The target is PtsN, the PTS IIA-like nitrogen-regulatory protein of Gammaproteobacteria.

Target sequence: MNMKISDILSLSNIFSNIKCNSKKAAMELLAKNIANHDNGISQTDVIDCLVARERLGSTGIGNGIAIPHGRLKHCKKTIATFIQLHNSIDYESIDDIPVDLIFALIVPEESTDEHLEILAILARMLSEKKTVDSLRKATSSEEMFSILTN

Starting nanobody, numbered sequentially along the chain: EVQLLESGGGEVQPGGSLRLSCAASGFRIRKSDLSWYRQAPGKQREWVSTIYKNGETEYAESVKGRFTISRDNAKNTLYLQMSSLRAEDTAVYYCARNLLFLFPGYPNDGNAVWGQGTLVTVKP

Here is the predicted structure of the unmutated complex.
């Protein structure tokens, strides 16, 4: 089955113009956003799995974009959050460019290939200059949702 | 320009060993997650092994204990040491630079850089 970005990201989990001063603070905010979306998931568990993956190597994919992700044992479905930062932050990205667009997701630990394929779709979409430029100019969650789900 | 070039494939007897190399240019392998994949005739490309930026490694169950991924950051080169080779290891082997630690089933992504492949044939 084809998983779409609209299946994993709701409008209520998109945040624009967020002020954040560090990678650590960003990771904490991402975990909060994901945990708030599902009352069966603790913020501590989310931050732990995002950090565990990030420890293997930064999920900053270049051009100011990061896709933090992880597998979570008690997660029933893939849950995502997107934040547009007011000021870019050091994220130890592959190209050393600070990050201002973050699409984070948690997948179930026993996720299928379909769930993992969404990471490839995200990486491809967030590599398109036109899409990235639009996301940086966007001023509302509704606008960003439309860009991300088209 | 980012490029990956595999070498070291060839014919080998069952139980034999081969060492594959992947020369990288246009980026520093120390700053990347790097993987080996393989594709047998008529099959989908399957993940074999990954070495992460921090040096940790991960292996597909079918190759654990027989294959070793490693890298030489000074030579900007990725390796796959294969031992105890079996007929089912016959495949074209590809190295890849992964942007997202993408797991098995990550073919033809515009964000992955692939090599051209090197053929490994295990013959009696």
């Amino acid at each position: 089955m084809n998983m779409k970005i609209s299946d994993i990201l709701s409008l209520s989990n998109i945040f624009s113009n967020i002020k954040c001063n560090s990678k650590k603070a960003a990771m904490e905010l991402l975990a909060k956003n994901i945990a708030n979306h599902d009352n069966g998931i603790s913020q501590t568990d989310v931050i732990d799995c995002l950090v565990a993956r990030e420890r293997l190597g930064s999920t900053g994919i270049g051009n100011g974009i990061a896709i933090p992700h992880g597998r979570l044992k008690h997660c029933k479905k893939t849950i995502a959050t997107f934040i547009q930062l007011h000021n870019s932050i050091d994220y130890e990205s592959i190209d050393d460019i600070p990050v201002d667009l973050i699409f984070a997701l948690i997948v179930p630990e026993e996720s299928t290939d379909e769930h993992l394929e969404i990471l490839a779709i995200l990486a491809r979409m967030l590599s398109e200059k036109k899409t990235v430029d639009s996301l940086r100019k966007a001023t509302s969650s509704e606008e960003m949702f439309s860009i991300l789900t088209n | 320009e980012v490029q990956l070039l595999e070498s070291g494939g060839g014919e080998v007897q069952p139980g034999g060993s081969l060492r594959l190399s992947c020369a990288a240019s246009g980026f520093r392998i120390r700053k990347s997650d790097l993987s080996w994949y393989r594709q047998a005739p008529g099959k989908q490309r399957e993940w074999v092994s990954t070495i992460y930026k921090n040096g940790e490694t991960e292996y597909a169950e079918s190759v654990k204990g027989r294959f070793t991924i490693s890298r030489d950051n000074a030579k900007n080169t990725l390796y796959l040491q294969m031992s105890s080779l079996r007929a089912e290891d016959t495949a074209v082997y590809y190295c890849a630079r992964n942007l997202l630690f993408l797991f098995p089933g990550y073919p033809n992504d515009g964000n992955a850089v692939w090599g051209q492949g090197t053929l490994v044939t295990v013959k009696p």

All structures and binding effects here are computed, not measured, and may be mistaken.

## Trial 1: Two acids and a leucine

What do Glu56Asp, Leu100Asn and Asp109Ser do for a nanobody that starts without a reliably modelled position on PtsN? They are predicted to diminish binding. The variant cannot be placed reliably either, so contacts offer no explanation. The start remains the working design, which changes only when a trial improves on it.

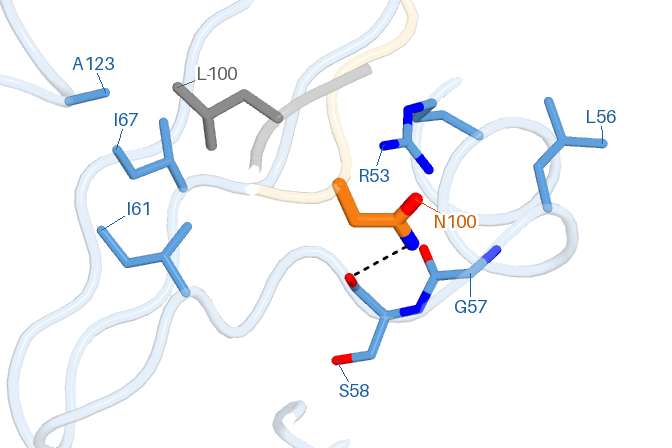
Leu100Asn, with the old side chain gray, the new one orange, and target residues including Leu56, Ile61 and Ile67 blue. Dashes in these pictures mark polar contacts in a single prediction; the description keeps to bonds found in a majority of the models.

## Trial 2: Within CDR3

How about Arg97Phe, Leu99His and Phe103Leu, all in the third binding loop? This set is expected to reduce affinity, and the binding geometry stays uncertain.

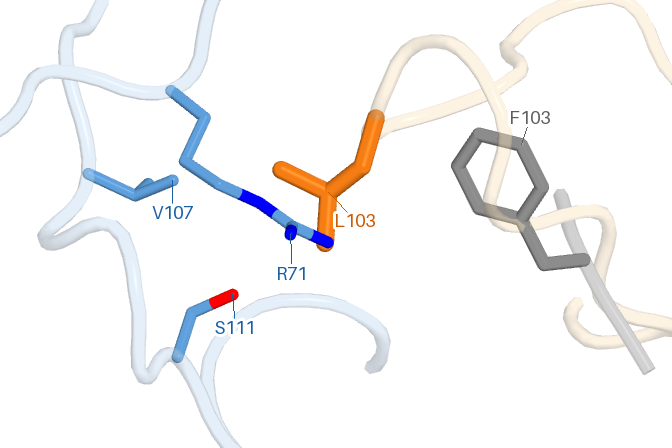
Phe103Leu near target Arg71, Val107 and Ser111, with the old binder overlaid on the new pose.

## Trial 3: Larger side chains

What if Lys31Trp, Phe103Tyr and Asn111Gln add bulk? The replacements are predicted to be deleterious, again without trustworthy contacts to interpret.

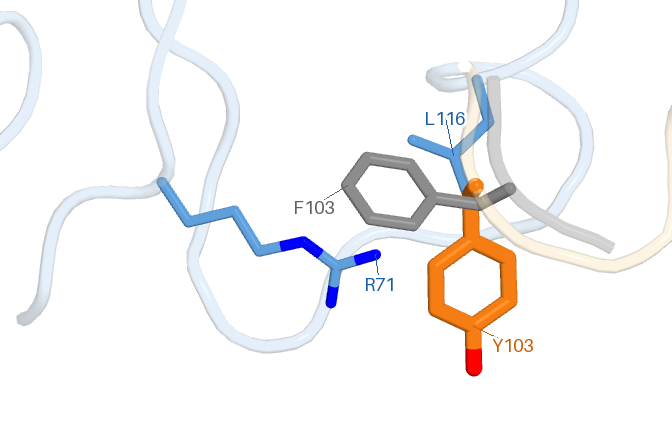
Phe103Tyr with target Arg71 and Leu116.

## Trial 4: Adding charges

Do Tyr52Lys, Leu102Val and Asn111Glu change the picture? They are predicted to destabilize the complex, whose arrangement remains unresolved.

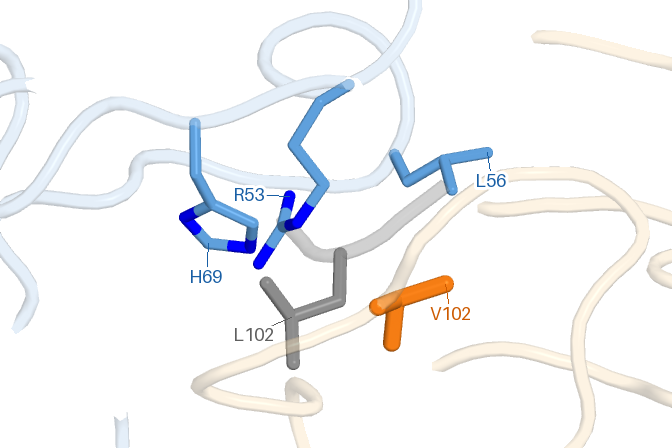
Leu102Val near target Arg53, Leu56 and His69, with the old binder overlaid on the new pose.

## Trial 5: CDR1 and CDR3

What happens with Asp33Ile, Phe103Arg and Gly105Ser? Together they are predicted to boost binding greatly, and the variant becomes the working design.

The nanobody now has a credible pose. Its Ile33 rests against target Leu56 and Gly57, while Arg103 touches Leu56 and hydrogen-bonds through its backbone to target Arg71. Ser105 makes no consistent contact. Isoleucine plausibly suits this nonpolar spot better than a charged aspartate, though no replacement is tested alone.

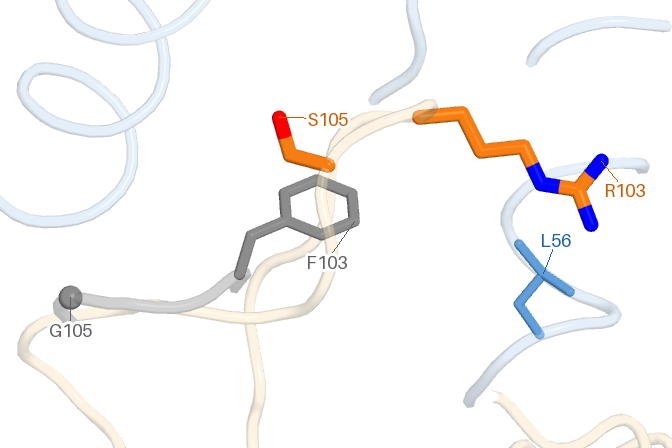
Phe103Arg and Gly105Ser with target Leu56, the old binder overlaid on the new pose.

## Trial 6: Trimming side chains

Binder Tyr52 touches target Leu56, Lys53 lies along target residues 55–57 near the like-charged Lys23, and Asn111 grazes a target helix. What comes of Tyr52Phe, Lys53Ala and Asn111Gly?

The trio is predicted to be neutral and is not kept. Phe52 still meets Leu56, and Ala53 retains the lysine's backbone hydrogen bond to it, suggesting that the hydroxyl and the long side chain are dispensable.

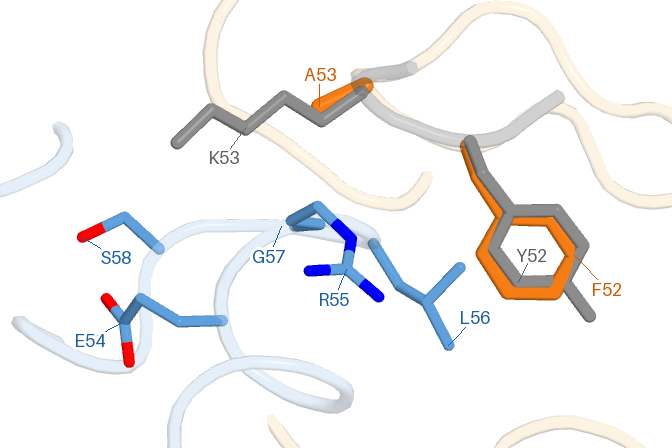
Lys53Ala and Tyr52Phe beside target Glu54 through Ser58.

## Trial 7: Two rings and an acid

Binder Leu100 sits against target His69 and Leu119, Arg103 meets Leu56 and Arg71, and Asn111 brushes Ala123. How do Leu100Phe, Arg103Asp and Asn111Tyr fare?

They are expected to reduce affinity. Both rings gain contacts, but Asp103 scarcely reaches Arg71, and binder Asn54 and Phe101 lose backbone hydrogen bonds to target Arg55 and His69. The extra packing may not repay those losses.

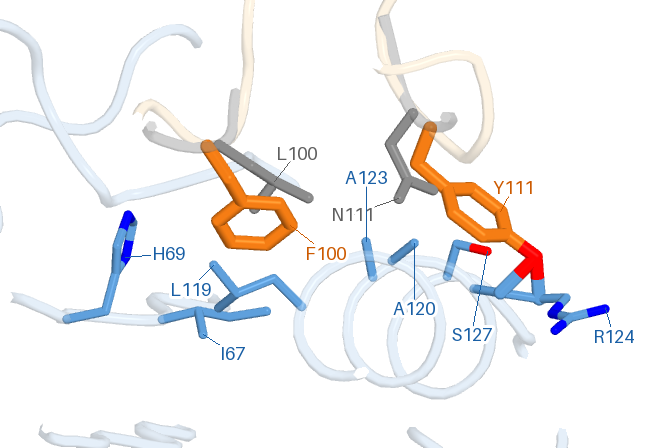
Leu100Phe and Asn111Tyr with target Ile67, His69, Leu119, Ala123 and Arg124.

## Trial 8: More hydrophobic surface

Binder Arg97 leans on target Ile94, Lys53 lines the Leu56 region, and Asn111 skims the helix. What follows from Lys53Tyr, Arg97Leu and Asn111Ile?

The combination is predicted to destabilize the complex severely. Ile111 gains packing with target Leu119 and Ala120, but Leu97 hardly reaches Ile94, and binder Lys31 loses its hold on target Ser58, Glu92 and Ser93. A looser grip around Ile94 is a likely cause.

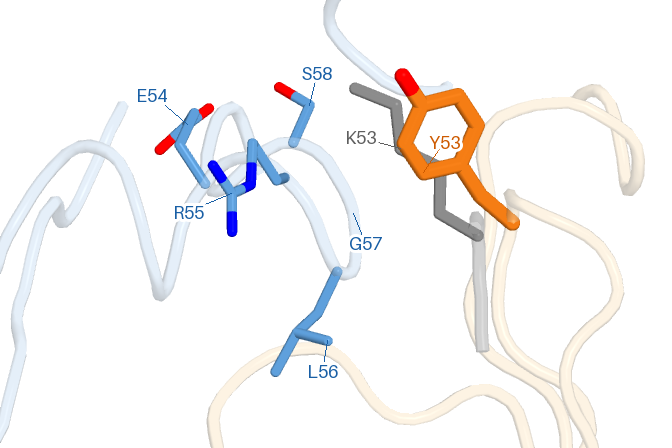
Lys53Tyr beside target Glu54 through Ser58.

## Trial 9: Redistributing bulk

Binder Leu102 nestles among target Val107, His115, Leu116 and Leu119, while Lys53 and Arg97 touch Leu56 and Ile94. What about Lys53Gly, Arg97Asn and Leu102Phe?

These are predicted to diminish binding. Phe102 fills much the same site, but Asn97 nearly lets go of Ile94, and binder Lys31 loses that contact too. Again, the cost may lie at this target loop.

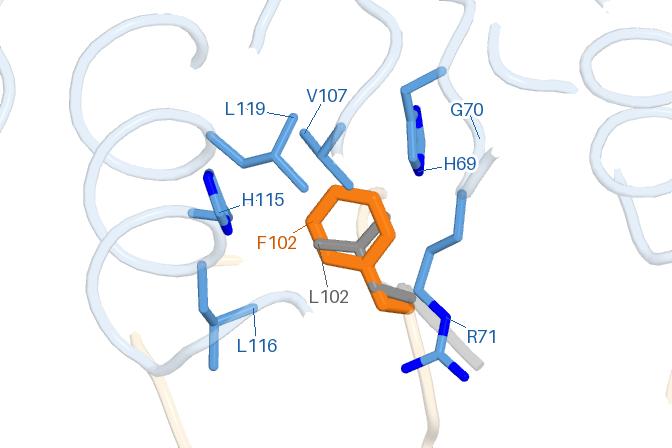
Leu102Phe among target His69, Arg71, Val107, His115 and Leu119.

## Trial 10: One change per loop

Binder Lys31 forms a salt bridge with target Asp96, Tyr52 touches Leu56, and Gly110 has no lasting partner. What do Lys31Arg, Tyr52Phe and Gly110Pro bring?

They are expected to enhance affinity, and all three enter the working design. Arg31 and Phe52 preserve their predecessors' contacts, while Pro110 settles against target Leu116 and Ala120. Proline may help by covering nonpolar surface and stiffening CDR3, although its share cannot be separated.

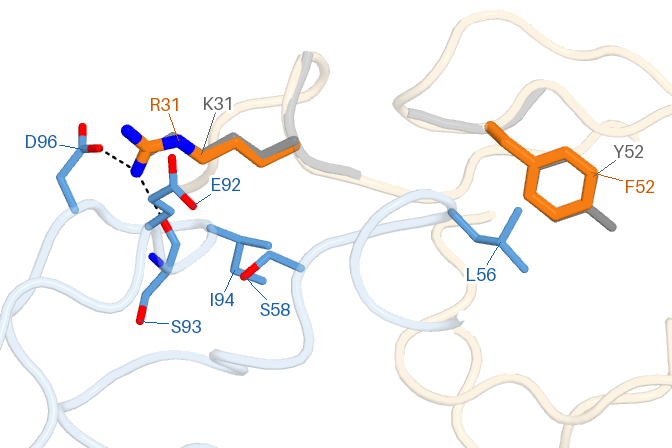
Lys31Arg and Tyr52Phe with target Leu56, Glu92, Ile94 and Asp96.

## Trial 11: Less positive charge

Binder Arg28 pairs with target Asp96 and holds Ile94, Lys53 flanks target Arg55, and Pro107 lacks a steady contact. Do Arg28Thr, Lys53Ala and Pro107Val matter?

Predicted binding is essentially unchanged, so the working design stands. Thr28 gives up the salt bridge but keeps the packing and backbone hydrogen bond with Ile94, which may be the more valuable interactions.

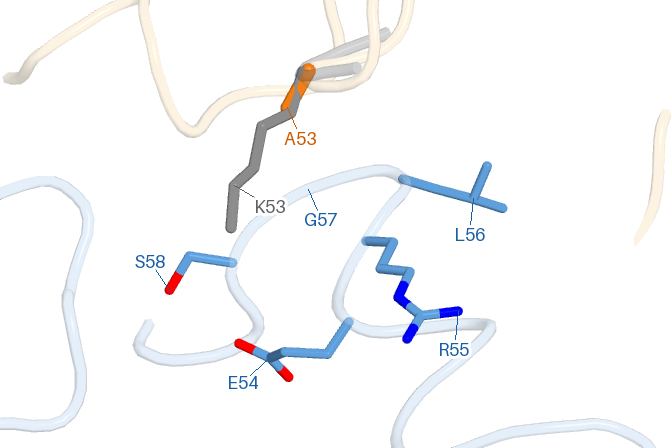
Lys53Ala beside target Arg55, Leu56 and Gly57.

## Trial 12: Two aromatics and an amide

Binder Gly26 grazes target Asp95, Ile33 covers Leu56 and Gly57, and Leu99 meets Ile61. Where do Gly26Tyr, Ile33Gln and Leu99Phe lead?

The set is predicted to be strongly deleterious. Phe99 adds a backbone hydrogen bond to target Arg53, but Tyr26 finds no partner, Gln33 makes only glancing contact, and binder Arg97 leaves Ile94. Polar glutamine is probably a poor cover for Leu56.

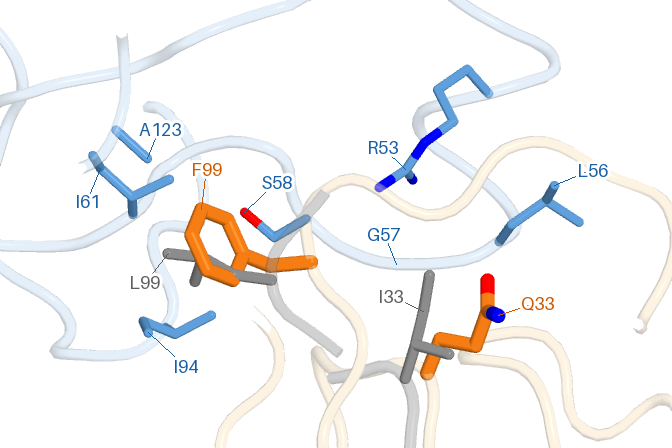
Leu99Phe and Ile33Gln with target Arg53, Leu56, Gly57 and Ile61.

## Trial 13: A charge reversal

Binder Arg31 links target Ser58 with the loop from Glu92 to Asp96, Phe52 touches Leu56, and Arg97 touches Ile94. What is the effect of Arg31Asp, Phe52Tyr and Arg97Lys?

They are expected to reduce affinity sharply. Tyr52 keeps its contact, but Asp31 disengages, Lys97 only skims Ile94, and binder Phe27 and Arg28 lose Ile94 as well. Repulsion between Asp31 and the acidic loop is a plausible reason.

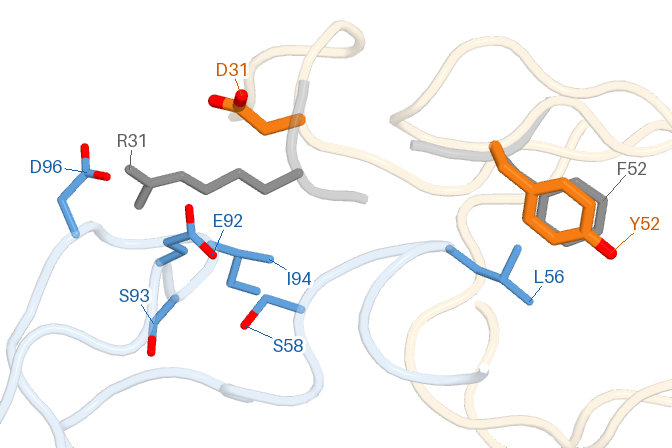
Arg31Asp and Phe52Tyr with target Leu56, Glu92, Ile94 and Asp96.

## Trial 14: Across CDR2

Binder Phe52 and Lys53 engage target Leu56, and Asn54 shares a backbone hydrogen bond with target Arg55. How does the loop take Phe52Leu, Lys53Ser and Asn54Gln?

The change is predicted to diminish binding. Leu52 still touches Leu56 and Ser53 forms new hydrogen bonds, but Gln54 loses the backbone bond. Asparagine may favor the local shape that this bond requires.

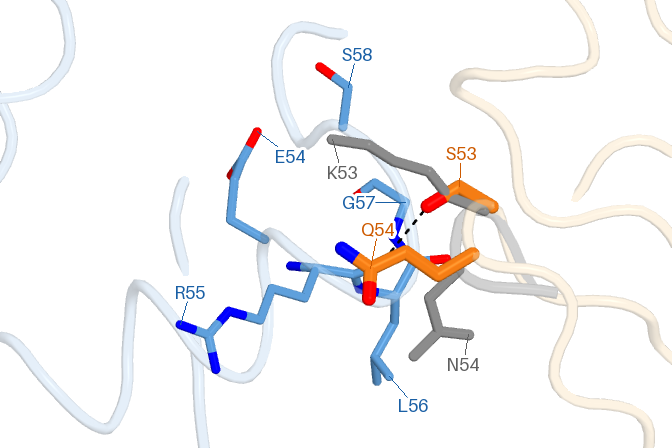
Lys53Ser and Asn54Gln beside target Glu54 through Ser58.

## Trial 15: Branching and size

Binder Ile33 and Lys53 both contact target Leu56 and Gly57, while Asn111 now rests on Ala120. What happens with Ile33Leu, Lys53Asn and Asn111Phe?

A large destabilization of the complex is predicted. Leu33 and Asn53 both miss Gly57, Phe111 shifts to target Ala123, and binder Asn54 separates from Arg55. Shape may therefore matter at position 33 as well as hydrophobicity.

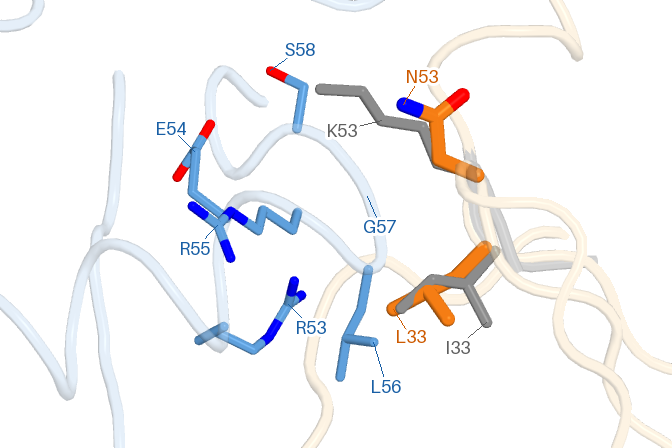
Lys53Asn and Ile33Leu beside target Arg53 through Ser58.

## Trial 16: Neighboring tyrosines

Binder Lys53 and Asn54 lie against target Arg55, and Leu100 against His69 and Leu119. What do Lys53Tyr, Asn54Tyr and Leu100Val do?

They are predicted to be deleterious. Val100 keeps both partners, but Tyr54 lacks the backbone bond to Arg55, and binder Arg28 loses packing with Ile94. Both losses also occur in trial 14 and may explain the result.

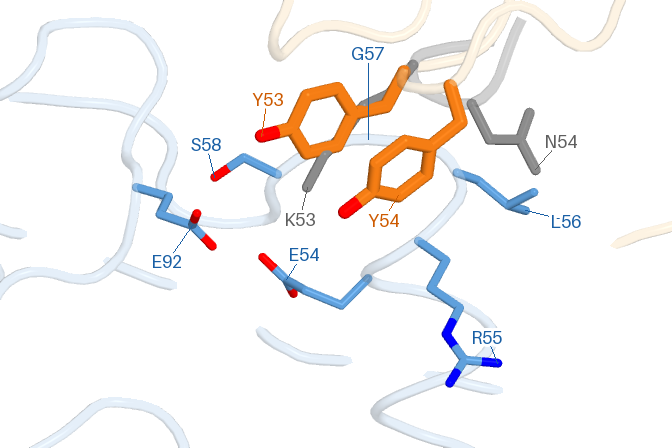
Lys53Tyr and Asn54Tyr with target Arg55, Leu56, Gly57 and Glu92.

## Trial 17: Relocating aromatics

Binder Ser32 lightly touches target Leu56 and Ile94, Leu100 meets His69 and Leu119, and Tyr106 brushes Arg71 and Leu116. How do Ser32Phe, Leu100Phe and Tyr106Pro compare?

This trial is expected to reduce affinity. Phe100 broadens its contacts, while Pro106 holds none. Phe32 presses on target Ser58 and Ile94 as binder Phe27 and Arg28 lose Ile94, suggesting that the ring crowds them out.

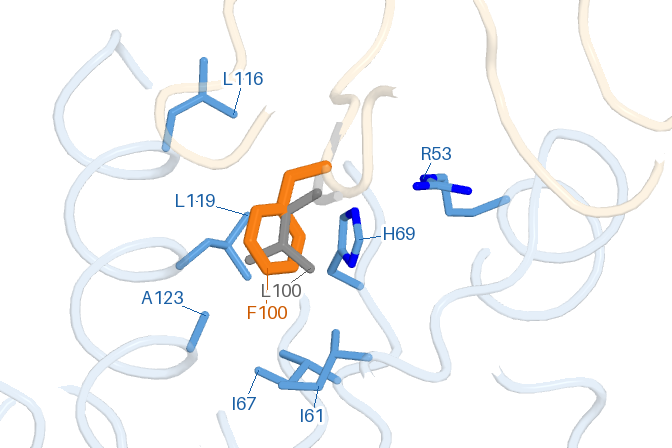
Leu100Phe among target Ile61, Ile67, His69, Leu119 and Ala123.

## What the predictions favor

The best design comes from trial 10 and carries Lys31Arg, Asp33Ile, Tyr52Phe, Phe103Arg, Gly105Ser and Gly110Pro. It has a confidently modelled interface and is predicted to bind far better than the start.

Final sequence: EVQLLESGGGEVQPGGSLRLSCAASGFRIRRSILSWYRQAPGKQREWVSTIFKNGETEYAESVKGRFTISRDNAKNTLYLQMSSLRAEDTAVYYCARNLLFLRPSYPNDPNAVWGQGTLVTVKP

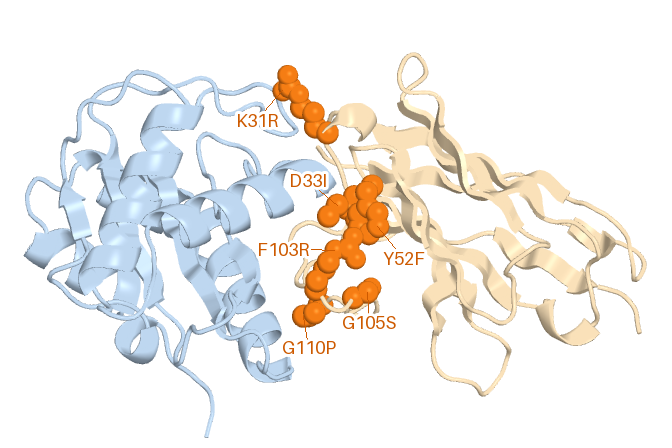
The final complex, with the target pale blue, the binder pale orange and side chains that differ from the start as orange spheres.

Because replacements always come in threes, preferences at single positions are inferences. At PtsN's acidic loop around Ile94, the predictions favor a positive side chain at binder position 31, with Phe27, residue 28 and Arg97 packed around the isoleucine. Along target residues 55–57, they favor binder Ile33, an aromatic ring at 52, and backbone hydrogen bonds from residue 53 and Asn54. Around target His69 and the Leu119 helix, they favor nonpolar Leu100, Leu102 and Pro110, supported by backbone bonds from binder residues 101 and 103.

They argue against an acid at binder position 31, a polar or differently branched residue at 33, bulky rings at 32 or 100, and replacing Asn54 or Arg97. Added packing tends not to help predicted binding when it costs backbone hydrogen bonds or the grip on target Ile94.